# A minibinder against a response regulator receiver protein

The target was a response regulator receiver protein from *Desulfobacca acetoxidans*.

Target sequence: MPETIVIIDDEPDLLDLLKLILTEKTDYTILTTTDPKQALDWHREHHADVFISDLRMPQMEGIELLKLVKDLDPDTPFIIMTAFGTIESAVEAMRQGAFDYITKPFRKEQILMTINKAFNQRRKSQARA

Starting binder: SFARRVQQLIDIYEIVRRYLPPAEFREVLREAQAENAEALREYGGPQGGETPREHFLRLFRMFIRALRRALRRFIERRKQQ

A model of the two together, with the target as the first chain:
């Protein structure tokens, strides 16, 4: 069962770039979508291991998505990916249970380190079950 | 909004720039610029009904897509070594 990251952002060109970069640097399964409802459907069907999401999306705010993901599986690390001008929203998401945040633009080392920490936490949470 | 869309494209450019050492980024950028120059000759003029802001965003997105394609080619060449 491959470890899976779901990435949600309303900018499809960013999603295409992230898929390229993360596929080069990791063996994780990378699922990308601009649609938070599709991300939730994947989570219901396949229990994704890590979520990375922008906060500002026209269909659903990222904090709402965070709550829905946690309702389905409280042990799913949810990483916020945020632009510089939305740091206050990232802090609020952390108060609501987000695992961590990444600011755009990021370096590959930052995103890889954050992803690794999230998978370590996910594995620890699932080992106690 | 226009400012939000411009910032998203700038962020994508900066992620690519920071992904590679400077000499390798310059190589990828040159390839992207060459591809984009060709595309601009065919598609770079304003389209009917397009505002100046929409025209700018379309051109910027064309460049960003060329940059991503050049990065993909660079990564694929590196894997063949």
């Amino acid at each position: 069962m491959p470890e899976t990251i779901v990435i949600i952002d309303d900018e499809p060109d960013l999603l295409d770039l992230l898929k390229l970069i993360l596929t080069e640097k990791t063996d994780y399964t990378i699922l990308t979508t601009t649609d938070p409802k599709q991300a939730l459907d994947w989570h219901r069907e396949h229990h994704a291991d890590v979520f990375i999401s922008d906060l500002r999306m026209p269909q659903m705010e990222g904090i709402e998505l965070l709550k829905l993901v946690k309702d389905l599986d409280p042990d799913t690390p949810f990483i916020i990916m945020t632009a510089f001008g939305t740091i206050e929203s990232a802090v609020e998401a952390m108060r609501q249970g987000a695992f961590d945040y990444i600011t755009k633009p990021f370096r590959k080392e930052q995103i890889l380190m954050t992803i690794n920490k999230a998978f370590n936490q996910r594995r620890k949470s699932q080992a106690r079950a | 909004s226009f400012a939000r869309r411009v910032q998203q494209l700038i962020d994508i450019y900066e992620i690519v720039r920071r992904y590679l050492p400077p000499a390798e980024f310059r190589e990828v950028l040159r390839e992207a610029q060459a591809e984009n120059a060709e595309a601009l000759r065919e598609y770079g003029g304003p389209q009917g009904g397009e505002t100046p802001r929409e025209h700018f965003l379309r051109l910027f997105r064309m460049f960003i897509r060329a940059l991503r394609r050049a990065l993909r080619r660079f990564i694929e060449r590196r894997k063949q070594q």

Every binding outcome here rests on predicted structures, and both were computed rather than measured.

## 1. E14M and V16I

Together, E14M and V16I were expected to improve binding greatly over the starting binder. Both swaps lay in its first helix and kept their partners: Met14 rested on the target's Pro105, as glutamate had, and Ile16 on the target's Leu17, as valine had. The binder's Arg18 lost its side-chain packing against Pro105.

An uncharged methionine plausibly suited the proline ring better, and isoleucine offered the leucine more nonpolar surface, but their contributions could not be separated. This became the working design.

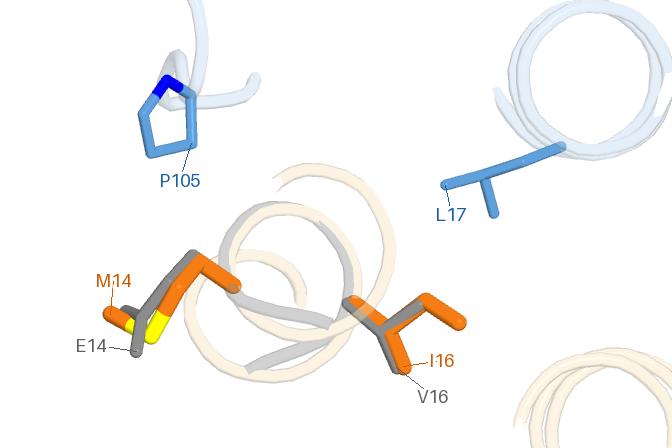
E14M and V16I beside the target's Pro105 and Leu17, with old side chains in gray, new ones in orange and target residues in blue. Dashes in these pictures mark polar contacts in a single prediction; the description keeps to bonds found in a majority of the models.

## 2. R18F and R68I

Next to the working design, the variant with R18F and R68I was predicted to bind better. In helix 1, Arg18 had hydrogen-bonded to the backbone of the target's Pro105 and lain against its Arg107. Phe18 kept only the contact with Arg107, now without pairing two positive charges.

In helix 3, Arg68 had touched the target's Asp16 and Leu17 and formed a salt bridge with Asp16, whereas Ile68 leaned on the target's Asp13. The binder's Arg4 also gained a salt bridge to the target's Asp54. Both swaps were carried forward.

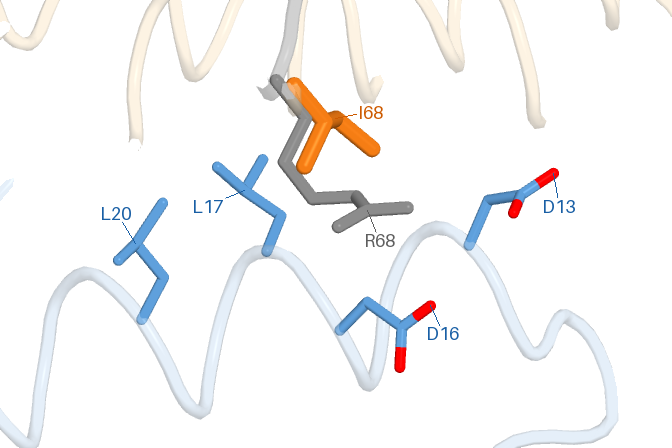
R68I with the target's Asp13, Asp16, Leu17 and Leu20.

## 3. N36F

The predicted effect of N36F on binding, judged against the working design, was an improvement. Position 36 lay in helix 2, where neither asparagine nor phenylalanine made lasting contact with the target, so the contacts did not explain the gain. The swap joined the working design.

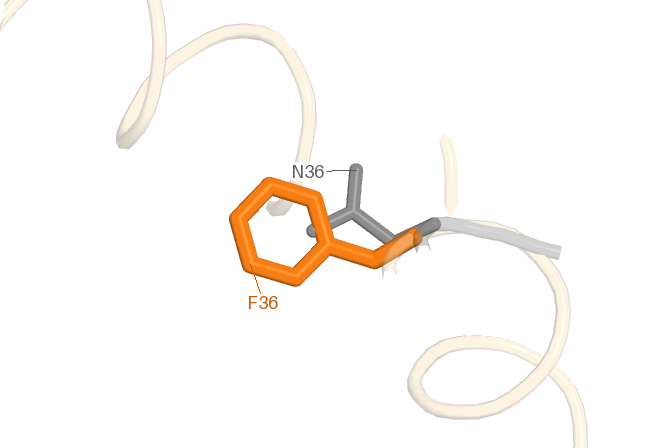
N36F, with no target residue near enough to be drawn.

## 4. R4H and Q8E

When the variant carrying R4H and Q8E was compared with the working design, its predicted binding was about equivalent. Early in helix 1, Arg4 had formed salt bridges with the target's Asp10 and Asp54 and a hydrogen bond to the backbone of its Arg56. His4 retained only a hydrogen bond to Arg56.

Gln8 had hydrogen-bonded to Asp10 and touched the target's Glu11, while Glu8 brought a negative charge close to the target's Asp9, Asp10 and Glu11. Both changes looked unfavorable, so the tolerance suggested that this end of the helix contributed little. Neither was kept.

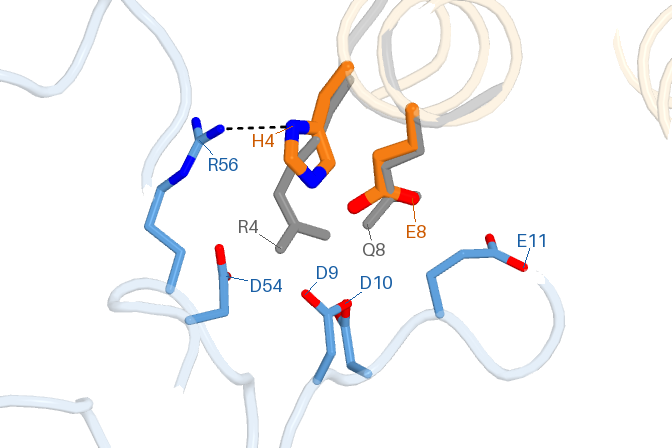
R4H and Q8E with the target's Asp9, Asp10, Glu11, Asp54 and Arg56.

## 5. R78H

R78H was expected to leave binding essentially as it was. Near the end of helix 3, Arg78 had made a salt bridge with the target's Glu24 while sitting close to its positively charged Lys25. His78 made no persistent contact, and the binder's Tyr19 lost its hydrogen bond to Glu24. Relief of the repulsion may have offset the lost attractions. The working design retained arginine.

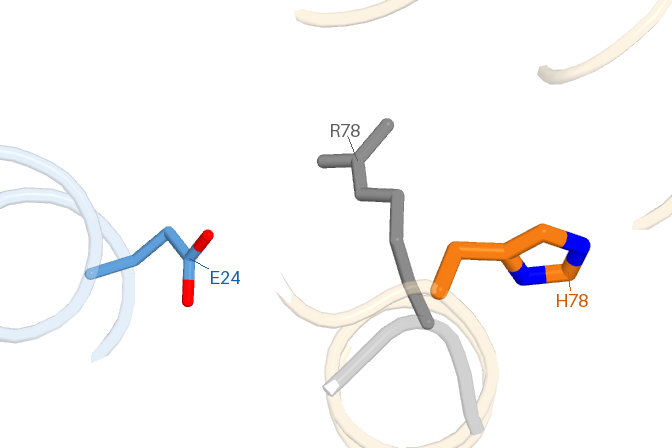
R78H with the target's Glu24.

## 6. I16V and I68R

With I16V and I68R, the binder was predicted to hold the target less well than the working design did. Both swaps restored starting residues. Val16 still touched the target's Leu17, and Arg68 formed salt bridges with the target's Asp13 and Asp16, where isoleucine had simply rested on Asp13.

Added salt bridges thus did not guarantee a gain, perhaps because exposed charges already interact well with water. At least one isoleucine appeared useful, though the pair did not reveal which. Both isoleucines stayed.

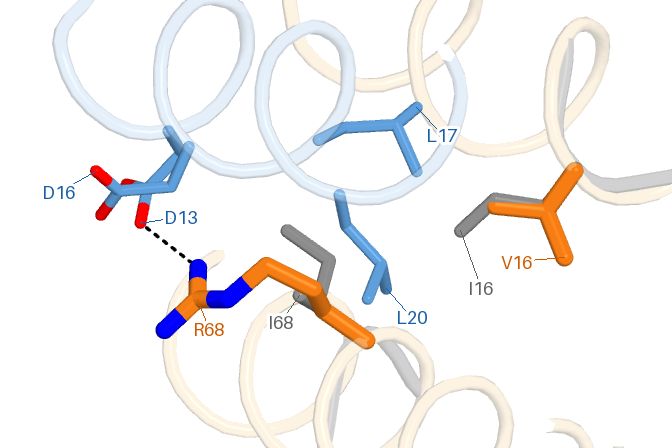
I16V and I68R with the target's Asp13, Asp16, Leu17 and Leu20.

## 7. I12V

Judged against the working design, the computed effect of I12V on binding was roughly neutral. Ile12, in helix 1, had touched the target's Glu11, Asp13 and Leu14, but the shorter valine reached only Leu14. Farther away, the target's Glu24 lost its bonds to the binder's Tyr19 and Arg78 and paired with the binder's Lys79 instead. The nonpolar contact with Leu14 may have been the useful part of this position. The swap was not adopted.

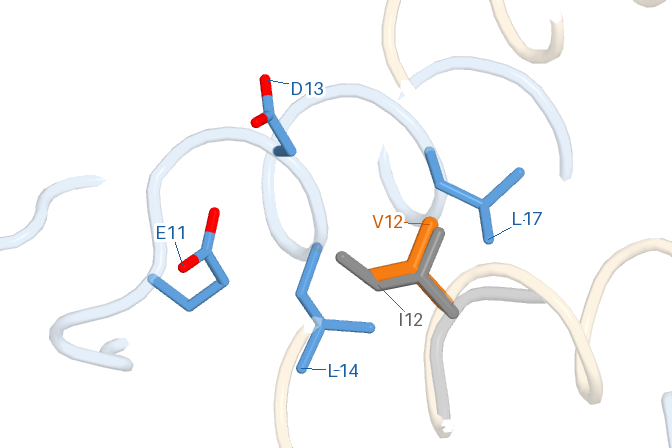
I12V with the target's Glu11, Asp13, Leu14 and Leu17.

## 8. R61N and R72L

R61N and R72L were assessed together against the working design, and predicted binding was far worse. Both lay in helix 3. Arg61 had formed salt bridges with the target's Glu11 and Asp13, while Asn61 managed only a hydrogen bond to Asp13. Leu72 lay against the target's Leu20, as arginine had, and the binder's Arg5 picked up a salt bridge to Glu11.

Losing a positive charge between two acidic residues was a plausible cause, although the swap at position 72 could also have been responsible. Both were discarded.

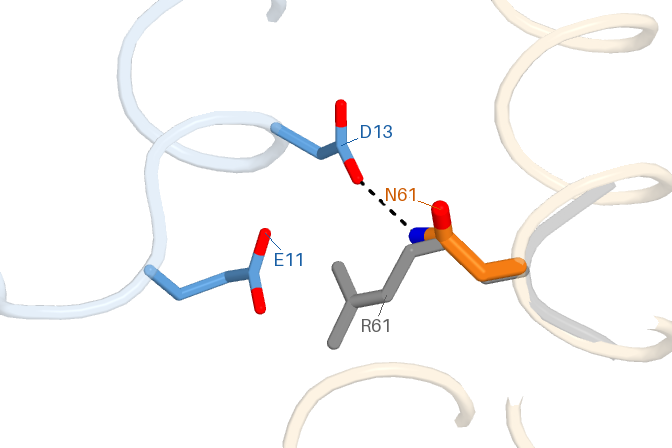
R61N with the target's Glu11 and Asp13.

## 9. P22S and R26E

P22S and R26E were expected to make little difference to binding. Both positions belonged to helix 2, and neither engaged the target consistently before or after. Removing a proline and reversing a charge were apparently tolerated away from the interface. The working design was unchanged.

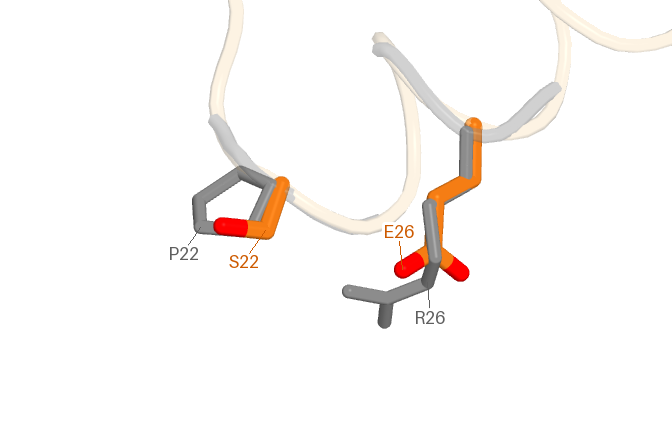
P22S and R26E, with no target residue within drawing range.

## 10. L71H and R72I

Beside the working design, the variant with L71H and R72I was predicted to bind far more weakly. Old and new residues at both helix 3 positions touched the target's Leu20. However, the binder's Ile75 lost its contact with that leucine, and its Arg78 no longer sat near the target's Lys25.

The polar histidine may have suited Leu20 poorly and disturbed the seating of the helix end. Yet this design, like design 8, also removed Arg72, so the loss could not be assigned to histidine alone. Neither swap was kept.

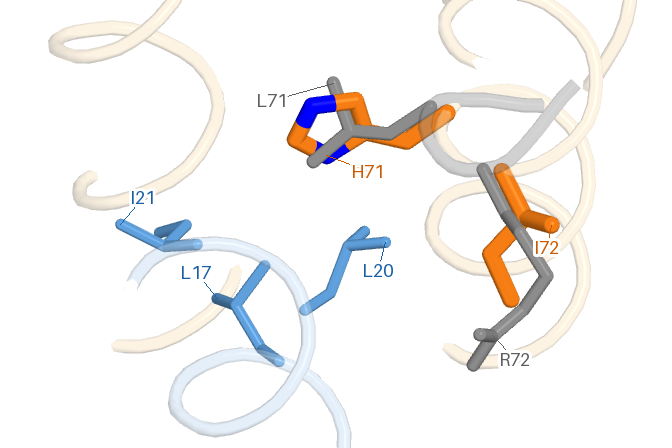
L71H and R72I with the target's Leu17, Leu20 and Ile21.

## 11. F18R

The modelled effect of F18R, relative to the working design, was a reduction in binding. In that design, Phe18 lay against both Pro105 and Arg107 of the target. Arginine regained the hydrogen bond to the Pro105 backbone but gave up packing on the proline and placed its charge beside Arg107.

This single reversal isolated one swap from design 2 and supported phenylalanine, probably because an aromatic ring could cover both residues without repulsion. Phe18 remained.

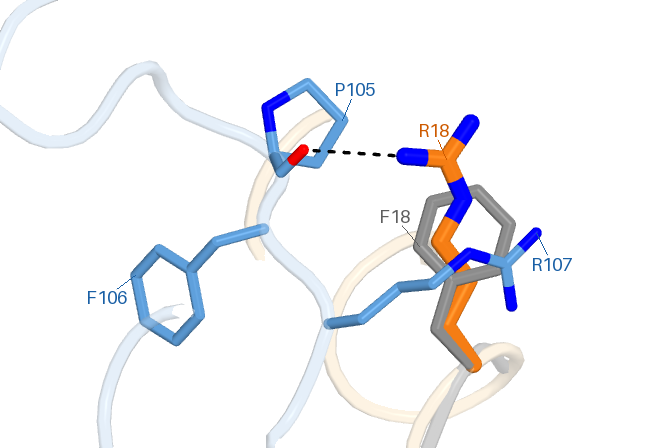
F18R with the target's Pro105, Phe106 and Arg107.

## 12. I15V and L71K

The variant combining I15V and L71K was weighed against the working design, and its predicted binding was much poorer. Ile15, in helix 1, had nestled against the target's Leu17, Pro105 and Phe106, and Leu71 against its Leu20. The variant could not be placed reliably on the target, so its contacts were unknown.

Shortening one hydrophobic side chain and putting a charge in place of another could each have undermined the nonpolar center of the interface. Both swaps were dropped.

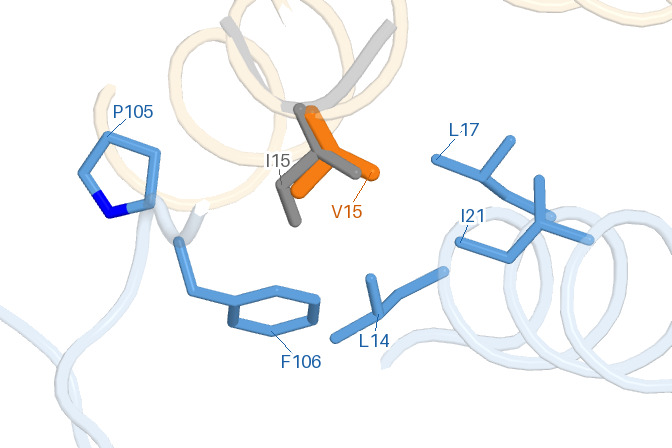
I15V, with the variant superimposed on the earlier design's pose, beside the target's Leu14, Leu17, Ile21, Pro105 and Phe106.

## 13. R65E and I68L

The pair R65E and I68L was expected to weaken binding. In helix 3, Arg65 had rested on the target's Asp13 and formed a salt bridge with it. Glu65 kept the contact but set one negative charge against another. Leu68 touched Asp13, as isoleucine had, and also reached the target's Leu17. The charge reversal was the likelier cause, though it was not tested alone. The working design took neither swap.

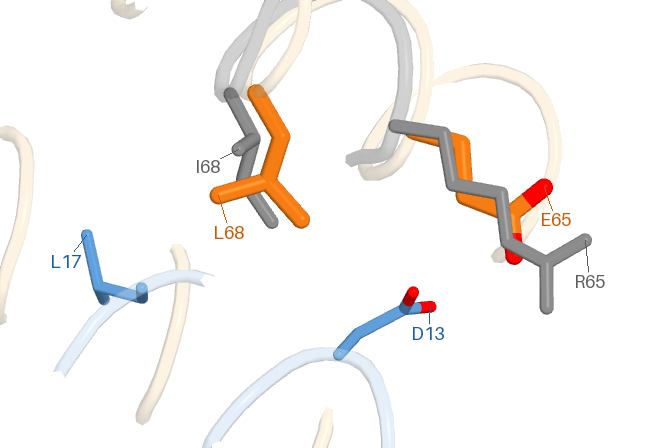
R65E and I68L with the target's Asp13 and Leu17.

## 14. R4W

The R4W variant was predicted to bind about as well as the working design. Tryptophan lay against the target's Asp10, giving up arginine's salt bridges to Asp10 and Asp54 and its hydrogen bond to the target's Arg56 backbone. Together with design 4, this suggested that the polar network around the binder's Arg4 was dispensable. With no clear gain, arginine stayed.

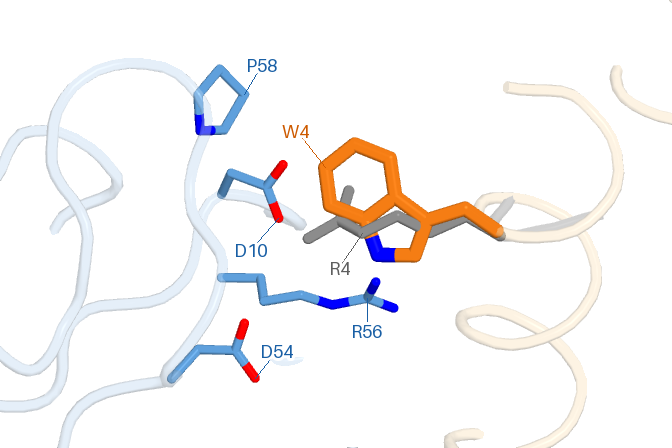
R4W with the target's Asp10, Asp54, Arg56 and Pro58.

## 15. R78Q

The predicted effect of R78Q, compared with the working design, was about neutral. Gln78 had no stable partner, so both the salt bridge to the target's Glu24 and the repulsion from its Lys25 disappeared. The binder's Lys79 paired with Glu24 instead, perhaps compensating, while its Tyr19 lost the hydrogen bond to that residue. The swap was not retained.

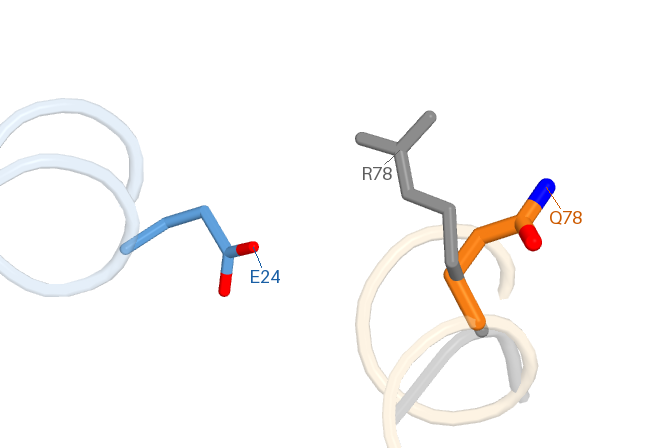
R78Q with the target's Glu24.

## 16. I16Y and L71F

Set against the working design, the variant with I16Y and L71F was judged far worse in predicted binding. Tyr16 still met the target's Leu17 and Phe71 its Leu20, but the binder's Ile75 lost contact with Leu20. One or both rings may have been too bulky to let the helices settle closely.

All three variants that replaced Leu71 fared much worse, although each carried a second swap. The working design kept its aliphatic residues.

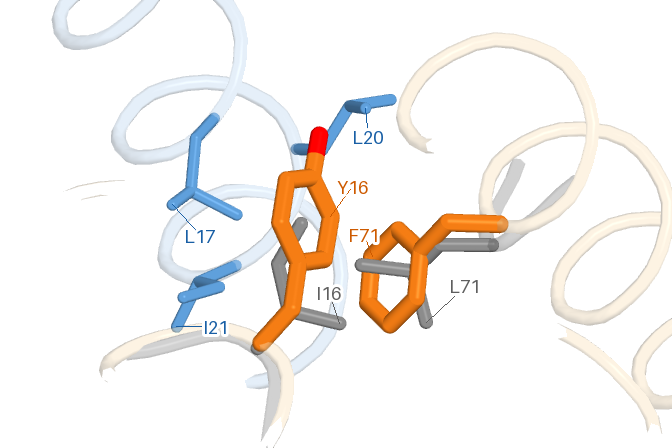
I16Y and L71F with the target's Leu17, Leu20 and Ile21.

## 17. R78K

R78K was expected to leave binding much the same. Lysine preserved the positive charge but, unlike arginine, held no regular contact with the target's Glu24 or Lys25. The binder's Tyr19 again lost its hydrogen bond to Glu24. Since histidine, glutamine and lysine were all tolerated, position 78 appeared to contribute little overall. The swap was left out.

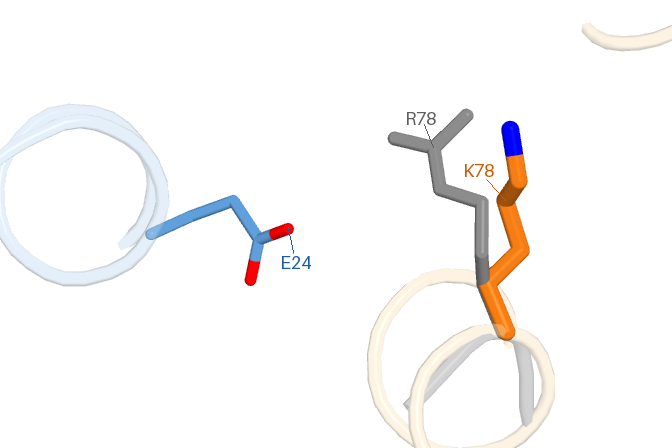
R78K with the target's Glu24.

## What the predictions favored

The best overall was design 3, carrying E14M, V16I, R18F, N36F and R68I. Its interface was modelled with confidence, and it was predicted to bind far better than the starting binder.

Final binder: SFARRVQQLIDIYMIIRFYLPPAEFREVLREAQAEFAEALREYGGPQGGETPREHFLRLFRMFIRALIRALRRFIERRKQQ

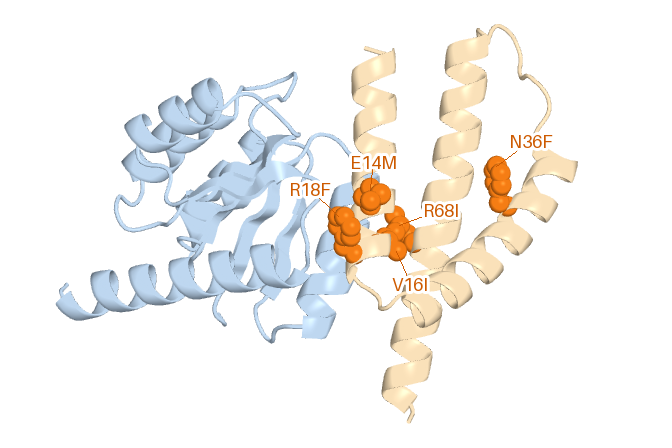
The whole final complex, with the target in pale blue, the binder in pale orange and side chains that differ from the start as orange spheres.

The predictions favored a nonpolar center with moderately sized aliphatic side chains: the binder's Ile15 and Ile16 on the target's Leu17, and its Leu71 and Ile75 on the target's Leu20. Along the target's loop, they favored Met14 against Pro105 and the aromatic Phe18 against Pro105 and Arg107. The binder's Tyr19 touched the target's Ile21, Lys25 and Lys108, but was never varied. Phe36 helped for reasons the contacts did not show.

Facing the target's acidic Glu11 and Asp13, the favored binder kept Arg61 and Arg65 beside an uncharged Ile68. It also kept Arg72 over Leu20. Binder positions 4, 8 and 78 were permissive despite their polar contacts, and position 12 accepted valine.

The changes to avoid were a positive charge beside the target's Arg107 and, less certainly because they came in paired swaps, a negative charge beside its Asp13, loss of the binder's Arg61 or Arg72, and shorter, polar or bulky aromatic replacements in the aliphatic center.